Reshaping an antibody against a HicB family antitoxin

The surface this antibody covers has two parts: a stretch of beta strands with their connecting loops, and a neighbouring helix that displays valines among charged side chains. It belongs to a bacterial HicB family antitoxin from a type II toxin-antitoxin system. Nothing here was tested at the bench, so all structures and effects on binding are a model's predictions.

Target sequence: MIEYKGYIGVFEFNPDINLYHGTVINTHDMITFCGASTAELREEMQKSIEVYLEVCEEEGKAPDKPFSGTFEV

Starting antibody Fv: VH: QVQLQQSGAEVKKPGESLKISCEASGYSSTFLLIGWVRQMPGKGLEWMGIINLSDSKTRYSPPFQGQVTITADRSITTAYLEWSSLKASDTAMYYCARGHDPTFTRPLDPWGQGTLVTVSS VL: DIQMTQSPDSLAVSLGERATINCESSQTFFTKLLKKNLLAWYQQKPGQPPKLLISWASTRASGVPDRFSGSGSGTSFTLTISSLQAEDVAVYYCQQYNGLSSTFGQGTRLEIK

Predicted starting complex, target first:
């Protein structure tokens, strides 16, 4: 489990693409990331979240705020 | 090595419901992204939406939001495309494809063989 | 709504000659943070599902011959087949993602002249 700006990501190794694959679990919107190592995953998750926020702004969509607490996570 | 097997062709009447399937095999991970693409007869490809089988989160292309429902059964690594009430304009070939997720791009590879849906009176 | 427009709609090229297919985005949705082109190319032969050729505008998928190449950036992208083979007769589609949505171009039919 990794965290960035309140977003919480989980990940597992995906042998079909030989990469770790991750997803943010505390939003309704789909935010995904992948990397070759667990260290790379943190950096890729940050990039994915920042791109998500930028694209939301460009498209005039309010981004999901990450859920706090235990419900929905 | 991943293979996507789609359910067989369907012949339906307007107003009927339908659920077609896309089963993934050759996967050892529970994390899988499956997208759906429509191709109307003689027309090009239209991205409909995508589902993450691990948490059932979806994203729809705007024209398809509210028009179809994408669901999944993680226990059998299967995604579904559902209509509650088919229209004649839903006549098309429907493909599923695995979404790659190298950060922000969702190129589609591999693709299922397609499911032909024919809706006519 | 973001539109992807391909040109030409159809193209006839002699065997061994170069084929060029263009794809243009109706507006910019490329993010500066990625510094990558979020564009894919697909080949579809009659009666078959599409097949991925190119990702990231220029990266060939596994098993795709070297005669296929992709280029471009921003809103304008090109697929080039450097020496056309008989098996390359197909419809070609571009696809652009921005992380939240995706669209295909309308397709370009490639035939042997």
């Amino acid at each position: 489990m990794i965290e960035y700006k309140g977003y919480i990501g989980v990940f597992e190794f995906n042998p079909d693409i030989n990469l770790y694959h991750g997803t943010v679990i505390n939003t309704h919107d789909m935010i995904t990331f992948c990397g070759a190592s667990t260290a790379e995953l943190r950096e890729e998750m940050q990039k994915s979240i920042e791109v998500y926020l930028e694209v939301c702004e460009e498209e005039g969509k309010a981004p999901d705020k990450p859920f706090s607490g235990t419900f929905e996570v | 090595q991943v293979q996507l097997q789609q359910s067989g062709a369907e012949v339906k009447k307007p107003g009927e419901s339908l659920k077609i399937s896309c089963e993934a095999s050759g996967y050892s991970s529970t994390f899988l992204l499956i997208g759906w693409v429509r191709q109307m007869p003689g027309k090009g490809l239209e991205w409909m939406g995508i589902i993450n089988l691990s948490d059932s989160k979806t994203r729809y292309s705007p024209p398809f939001q509210g028009q179809v429902t994408i669901t999944a059964d993680r226990s059998i690594t299967t995604a579904y495309l559902e209509w509650s009430s088919l229209k004649a304009s839903d006549t098309a070939m429907y493909y599923c494809a695995r979404g790659h997720d190298p950060t922000f791009t969702r190129p589609l590879d591999p693709w299922g063989q397609g499911t032909l849906v024919t809706v006519s009176s | 709504d973001i539109q992807m427009t391909q040109s030409p709609d159809s193209l006839a090229v002699s065997l061994g000659e170069r084929a060029t297919i263009n794809c243009e985005s109706s507006q910019t949705f490329f993010t500066k943070l990625l510094k990558k082109n979020l564009l894919a190319w697909y080949q579809q032969k009659p009666g078959q599902p599409p097949k991925l050729l190119i990702s990231w505008a220029s990266t060939r998928a596994s098993g795709v011959p070297d005669r296929f190449s992709g280029s471009g950036s921003g809103t304008s992208f090109t697929l080039t087949i450097s020496s056309l083979q008989a098996e390359d007769v197909a419809v070609y589609y571009c696809q652009q993602y921005n992380g939240l949505s995706s669209t295909f171009g309308q397709g370009t039919r490639l035939e042997i002249k």

Antibody residues carry H: for the heavy chain or L: for the light chain, and target residues have no prefix. Numbering is sequential along each chain and follows no antibody scheme. At the start, the heavy-chain loops lie across the strand region, from Glu12 to Phe33, while H:Phe104 and the light chain reach the helix, from Lys47 to Val55. Each mutant is built on the best design so far and compared with it.

The first mutant swaps H:Ser54 to Lys in CDR-H2, and the predicted effect is neutral. Neither side chain makes steady contact with the target. Elsewhere, H:Ser28 gains a hydrogen bond to Asp16 and H:Thr30 meets Glu12, while H:Phe104 loses its packing against Lys47 and Ser48. These shifts may offset one another, and serine stays.

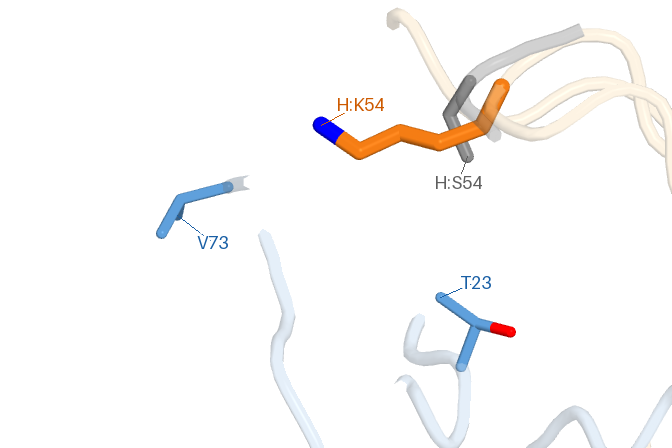
H:Ser54 to Lys near Thr23 and Val73, with the old side chain in gray, the new one in orange and target residues in blue. Each close-up shows one of several predicted models, with close polar atoms joined by dashes; the text goes by what most predictions agree on, which may be fewer bonds.

Swapping H:Phe31 to Ser, H:Asp55 to Gly and L:Leu100 to Met together is predicted to impair binding. The phenylalanine of CDR-H1 had rested on His21, Thr23 and Thr32, the aspartate grazed Thr23, and the CDR-L3 leucine touched Val55. The mutant has no reliable placement on the target. Losing a broad ring from the strand surface is a plausible cause, although the swaps cannot be separated. None is kept.

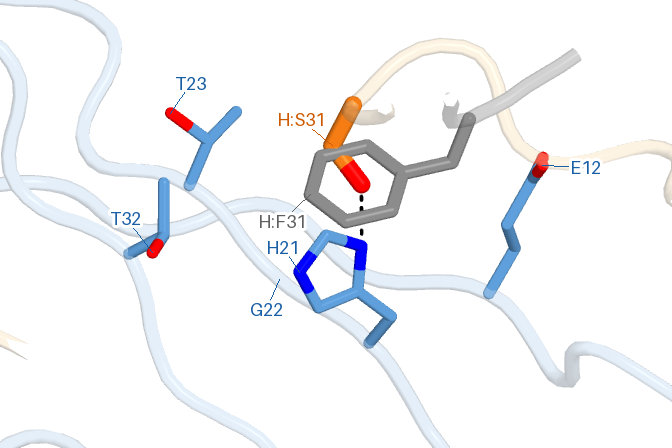
H:Phe31 to Ser, shown with Glu12, His21, Gly22, Thr23 and Thr32.

With H:Thr103 to Ser in CDR-H3, plus L:Thr31 to Ile and L:Leu33 to Thr in CDR-L1, the modelled interface improves. H:Ser103 hydrogen-bonds to Thr32, which the threonine only brushed. L:Ile31 turns a marginal contact into packing against Val51. Where the leucine had leaned on Glu50, L:Thr33 meets Val51 and hydrogen-bonds to Glu54 through both side chain and backbone.

Their neighbours join in, L:Lys32 at Glu54 and L:Leu34 at Lys47, although H:Asp101 and H:Phe104 give up some packing. The gain may come from matching the helix's mixed chemistry, with hydrocarbon against valine and hydrogen-bond donors against glutamate. No single swap can be credited, and all three are carried forward.

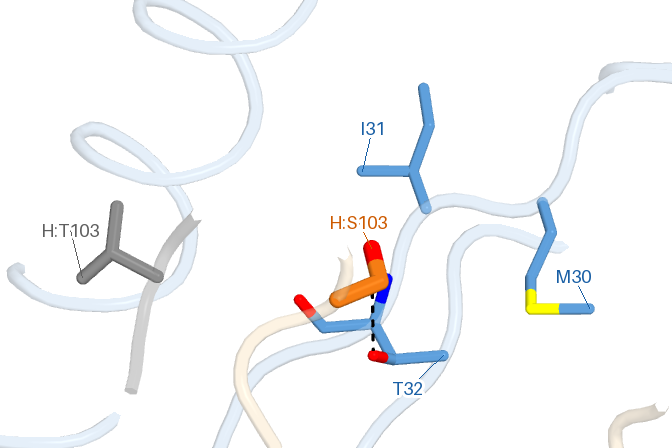
H:Thr103 to Ser beside Met30, Ile31 and Thr32, with the earlier antibody superimposed on the new pose.

The next mutant pairs H:Asn52 to Lys with H:Arg59 to Trp, both in CDR-H2, and the modelled interaction gets much weaker. The asparagine had lain against Met30, and the arginine sat near the like charge of Lys61. Any relief from that repulsion is not enough, as the complex no longer takes a dependable shape. A charge beside nonpolar Met30 or the bulk of tryptophan could be responsible, and both swaps are dropped.

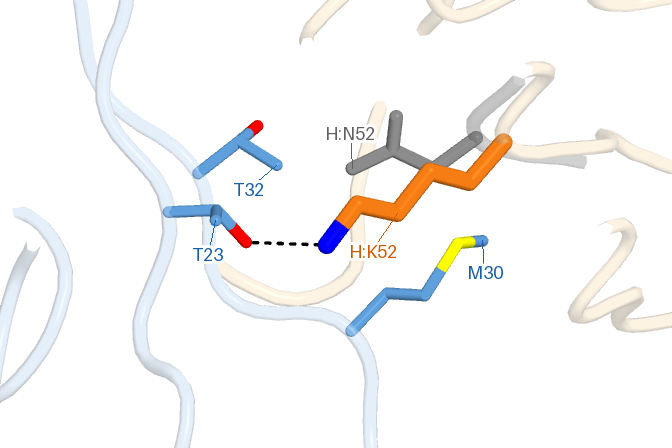
H:Asn52 to Lys among Thr23, Met30 and Thr32.

For L:Phe29 to Leu, in CDR-L1, the predicted effect is positive. Neither residue touches the target steadily, so the contacts do not explain the result. An indirect influence on the loop's shape is possible. The leucine joins the best design so far.

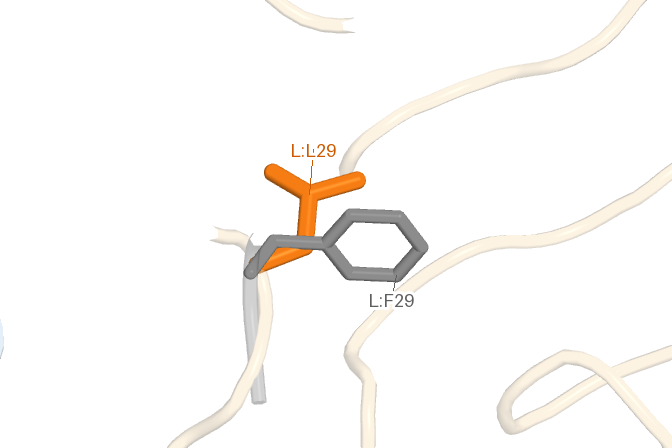
L:Phe29 to Leu, with no target residue close enough to be drawn.

Changing H:Ser29 to Arg is predicted to impair binding severely. This CDR-H1 serine sits against Asn14, and with arginine the model cannot settle on a pose. Acidic Glu12 and Asp16 might seem to invite a positive charge, but the long side chain probably fits poorly here. Serine remains.

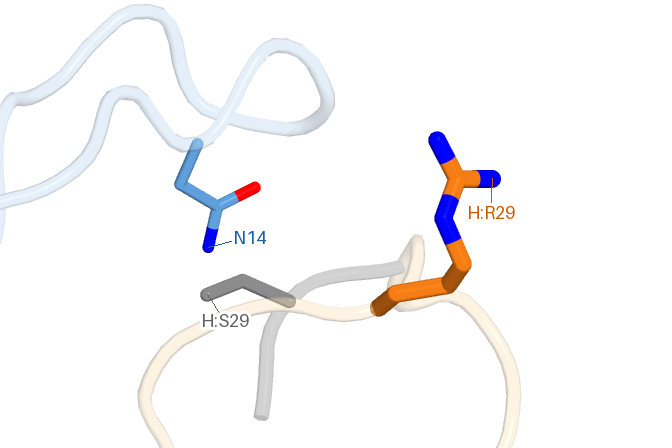
H:Ser29 to Arg next to Asn14.

When H:Asp55 to Asn is combined with L:Leu100 to Tyr, the modelled interface deteriorates sharply. By now the aspartate hydrogen-bonds to Thr23, and the leucine nestles among Val55, Glu59 and Lys61. The mutant's position on the target is uncertain. Asparagine could in principle preserve the hydrogen bond, which makes crowding by tyrosine the likelier, though unproven, explanation. Neither swap is retained.

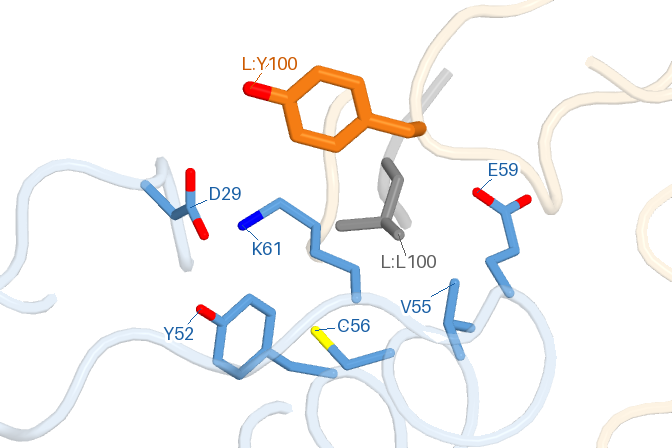
L:Leu100 to Tyr, surrounded by Asp29, Tyr52, Val55, Cys56, Glu59 and Lys61.

Another mutant carries H:Asp101 to Pro, L:Thr33 to His and L:Leu100 to Glu, and the predicted effect is strongly negative. No trustworthy pose emerges, and each swap offers a possible reason. Proline removes the CDR-H3 side chain that bonds to Thr32, histidine replaces the hydroxyl that bonds to Glu54, and glutamate brings negative charge up to Val55 and Glu59. The set is discarded.

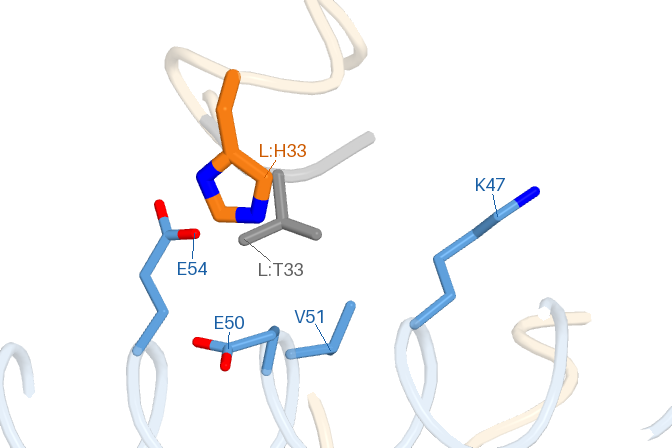
L:Thr33 to His with Lys47, Glu50, Val51 and Glu54, the mutant overlaid on the earlier design's pose.

Taking H:Asp101 to Gly and L:Thr33 to Met makes the modelled interaction far weaker. The antibody loses the side chains that hydrogen-bond to Thr32 and Glu54, and its placement becomes unreliable. Glycine may also loosen CDR-H3. Either swap could account for the loss, and neither goes forward.

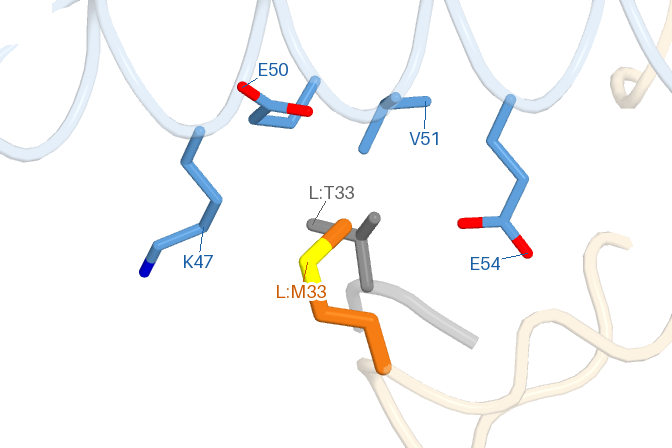
L:Thr33 to Met, superimposed on the earlier design's pose beside Lys47, Glu50, Val51 and Glu54.

On its own, L:Thr33 to Asn is predicted to impair binding greatly. Threonine fits against Glu50 and Val51 while bonding to Glu54, whereas asparagine yields no convincing complex. Because an amide can also donate hydrogen bonds, polarity alone seems insufficient. The site probably favors a short side chain with a well-placed hydroxyl, so threonine stays.

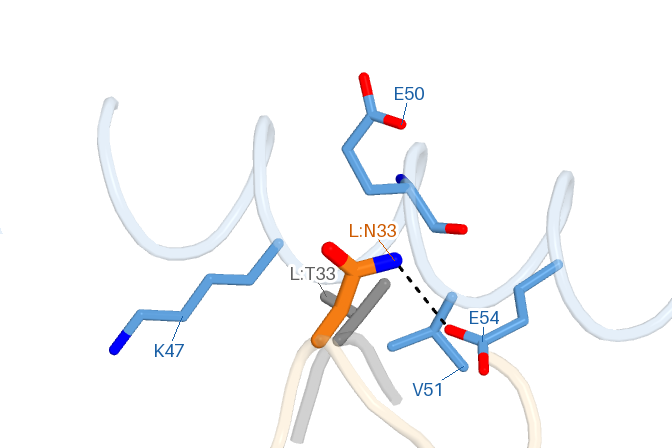
L:Thr33 to Asn facing Lys47, Glu50, Val51 and Glu54.

With H:Ser28 to Gly and L:Thr33 to Met, the modelled interface deteriorates badly. The CDR-H1 serine had held Asp16 through its side chain and backbone, so hydroxyls vanish from both ends of the interface, and the pose is left unresolved. Methionine is a suspect shared with an earlier mutant, but has not been tried alone. Both swaps are set aside.

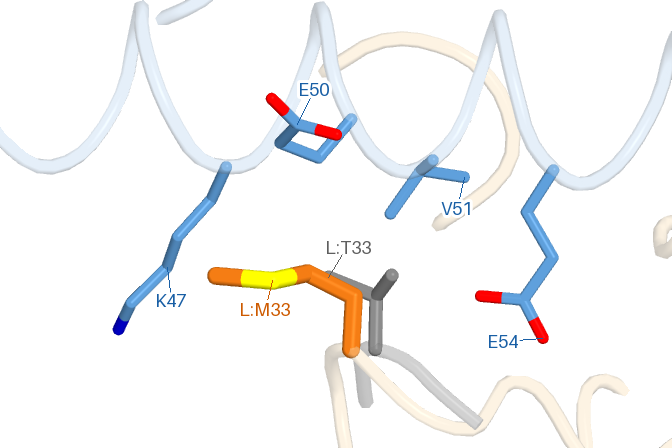
L:Thr33 to Met, shown against Lys47, Glu50, Val51 and Glu54.

The single swap H:Arg59 to Asn leaves predicted binding about the same. Arginine forms a salt bridge with Asp29 but also lies close to Lys61, while asparagine makes no lasting contact. Attraction and repulsion may roughly cancel here. With nothing gained, arginine is kept.

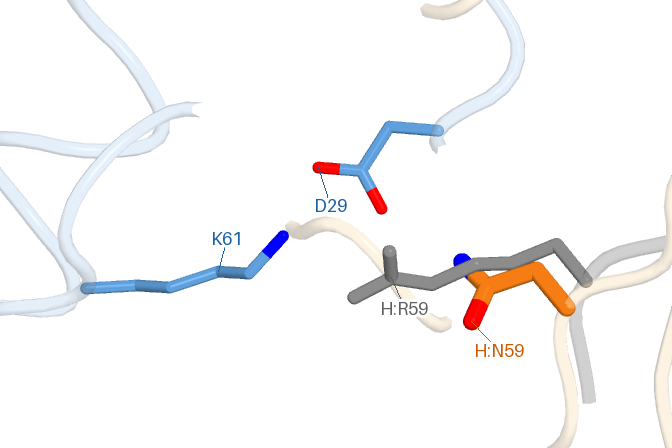
H:Arg59 to Asn near Asp29 and Lys61.

Combining H:Ser29 to Arg, L:Ile31 to Ser and L:Thr33 to Ser has a negative predicted effect. L:Ser33 preserves the threonine's contacts, supporting the idea that a small hydroxyl suits that site. L:Ser31 bonds to Glu54 but gives up packing on Val51. The arginine only skims Asn14 and Asp16, and neighbouring H:Ser28 loses a hydrogen bond to Asp16. Its showing alone makes arginine a likely contributor, and none of these swaps is adopted.

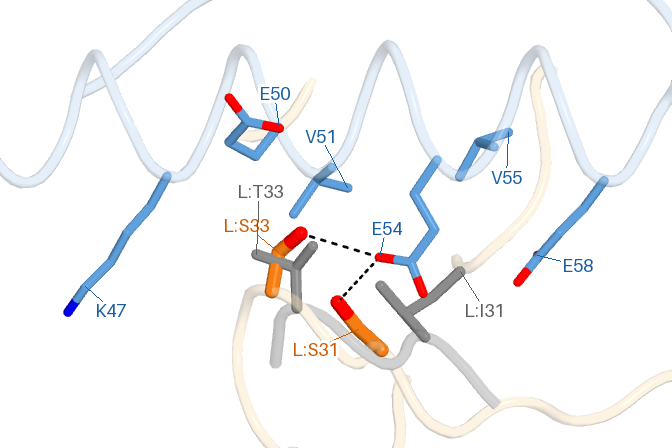
L:Thr33 to Ser and L:Ile31 to Ser along Lys47, Glu50, Val51, Glu54, Val55 and Glu58.

After H:Asn52 to Leu and H:Pro102 to Ala, the modelled interaction gets stronger. Leucine keeps the contact with Met30 and extends it to Thr32. In CDR-H3, alanine relinquishes the proline's contact with Met30 and lies only loosely against Thr32 and Cys34. A nonpolar side chain plausibly suits methionine better than an amide does, though the alanine may contribute too. Both enter the best design so far.

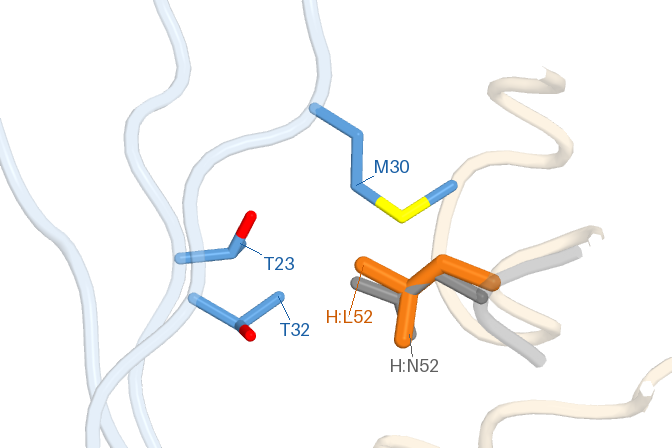
H:Asn52 to Leu beside Thr23, Met30 and Thr32.

Swapping L:Ile31 to Tyr makes the modelled interface deteriorate. Isoleucine covers Val51 and Glu54, whereas the ring lies farther along the helix, on Glu54, Val55 and Glu58. Like serine before it, tyrosine abandons Val51, which suggests that this contact matters more than a longer reach. Isoleucine is retained.

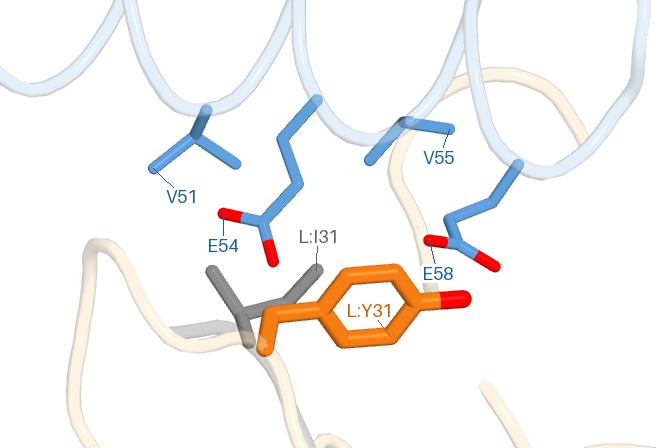
L:Ile31 to Tyr with Val51, Glu54, Val55 and Glu58.

The pair H:Lys57 to Tyr and L:Leu34 to Gly is predicted to impair binding heavily. The CDR-H2 lysine had hydrogen-bonded to the backbone of Val24 and Thr27 while lying along His28 and Met30, and the leucine had covered Lys47 and Val51. The mutant finds no well-defined pose. Tyrosine cannot mimic an ammonium group serving several carbonyls, and glycine has no side chain to pack, so either may be at fault. Both are rejected.

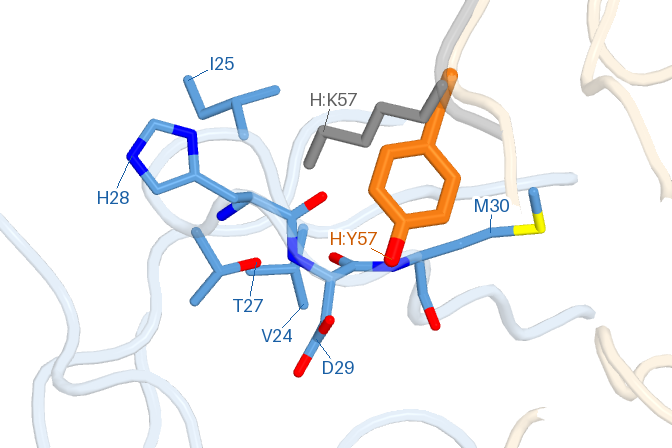
H:Lys57 to Tyr by Val24, Thr27, His28, Asp29 and Met30, with the mutant laid over the earlier design's pose.

Replacing H:Arg106 with His in CDR-H3 is predicted to improve binding. Histidine scarcely reaches Thr32, to which the arginine hydrogen-bonded, but CDR-H1 gains contacts. H:Tyr27 packs against His21, the backbone of H:Ser28 bonds to Asn14, and H:Ser29 meets Glu12. The shorter side chain may let that loop settle closer, and the swap is kept.

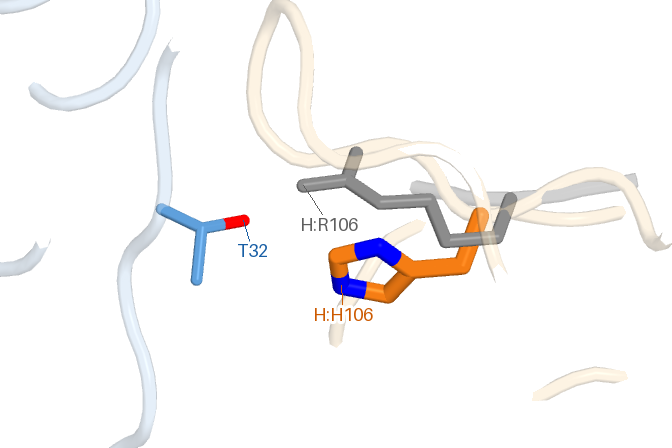
H:Arg106 to His next to Thr32.

For H:Ser103 to Lys, the predicted effect is strongly negative. The serine by now makes only glancing contact with Thr32 and the helix. Lysine forms a salt bridge with Glu44, and L:Leu100 gains a backbone bond to Glu59, but CDR-H1 loses backbone bonds to Asn14 and Asp16 and its packing on Pro15. Accommodating the long side chain may shift the antibody off that loop. Serine stays.

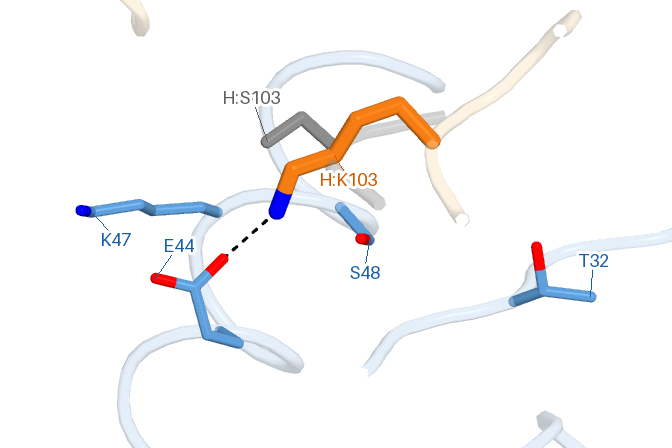
H:Ser103 to Lys among Thr32, Glu44, Lys47 and Ser48.

The best design overall is the one completed by H:Arg106 to His. It also carries H:Asn52 to Leu, H:Pro102 to Ala, H:Thr103 to Ser, L:Phe29 to Leu, L:Thr31 to Ile and L:Leu33 to Thr. It is predicted to bind far better than the starting antibody, and its interface is modelled with confidence.

Final antibody Fv: VH: QVQLQQSGAEVKKPGESLKISCEASGYSSTFLLIGWVRQMPGKGLEWMGIILLSDSKTRYSPPFQGQVTITADRSITTAYLEWSSLKASDTAMYYCARGHDASFTHPLDPWGQGTLVTVSS VL: DIQMTQSPDSLAVSLGERATINCESSQTLFIKTLKKNLLAWYQQKPGQPPKLLISWASTRASGVPDRFSGSGSGTSFTLTISSLQAEDVAVYYCQQYNGLSSTFGQGTRLEIK

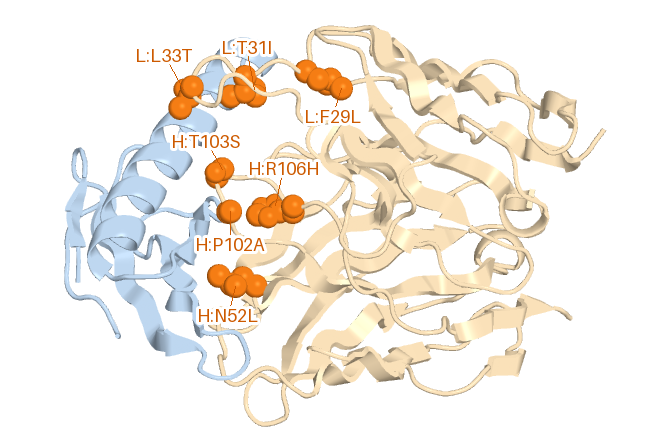
The whole final complex, with the target in pale blue, the antibody in pale orange and side chains that differ from the start as orange spheres.

On the strands and loops, the predictions favor small polar residues at H:Ser28, H:Ser29 and H:Thr30 to engage Glu12, Asn14 and Asp16, with the ring of H:Phe31 spread over Val10 to Glu12 and His21 to Thr23. They favor nonpolar cover for Met30 from H:Leu33, H:Ile50 and H:Leu52. H:Lys57 supplies hydrogen bonds to the backbone of Val24 and Thr27, and H:Asp101 bonds to His21, Thr32 and Phe33.

On the helix, they favor hydrophobic side chains around Val51, from H:Phe104, L:Ile31 and L:Leu34, along with L:Leu100 at Val55 and the compact hydroxyl of L:Thr33 at Glu54. They argue against long, charged replacements for H:Ser29 or H:Ser103, an amide in place of L:Thr33, and a large ring in place of L:Ile31. In these models, a close fit across both parts of the surface appears to count for more than an added salt bridge.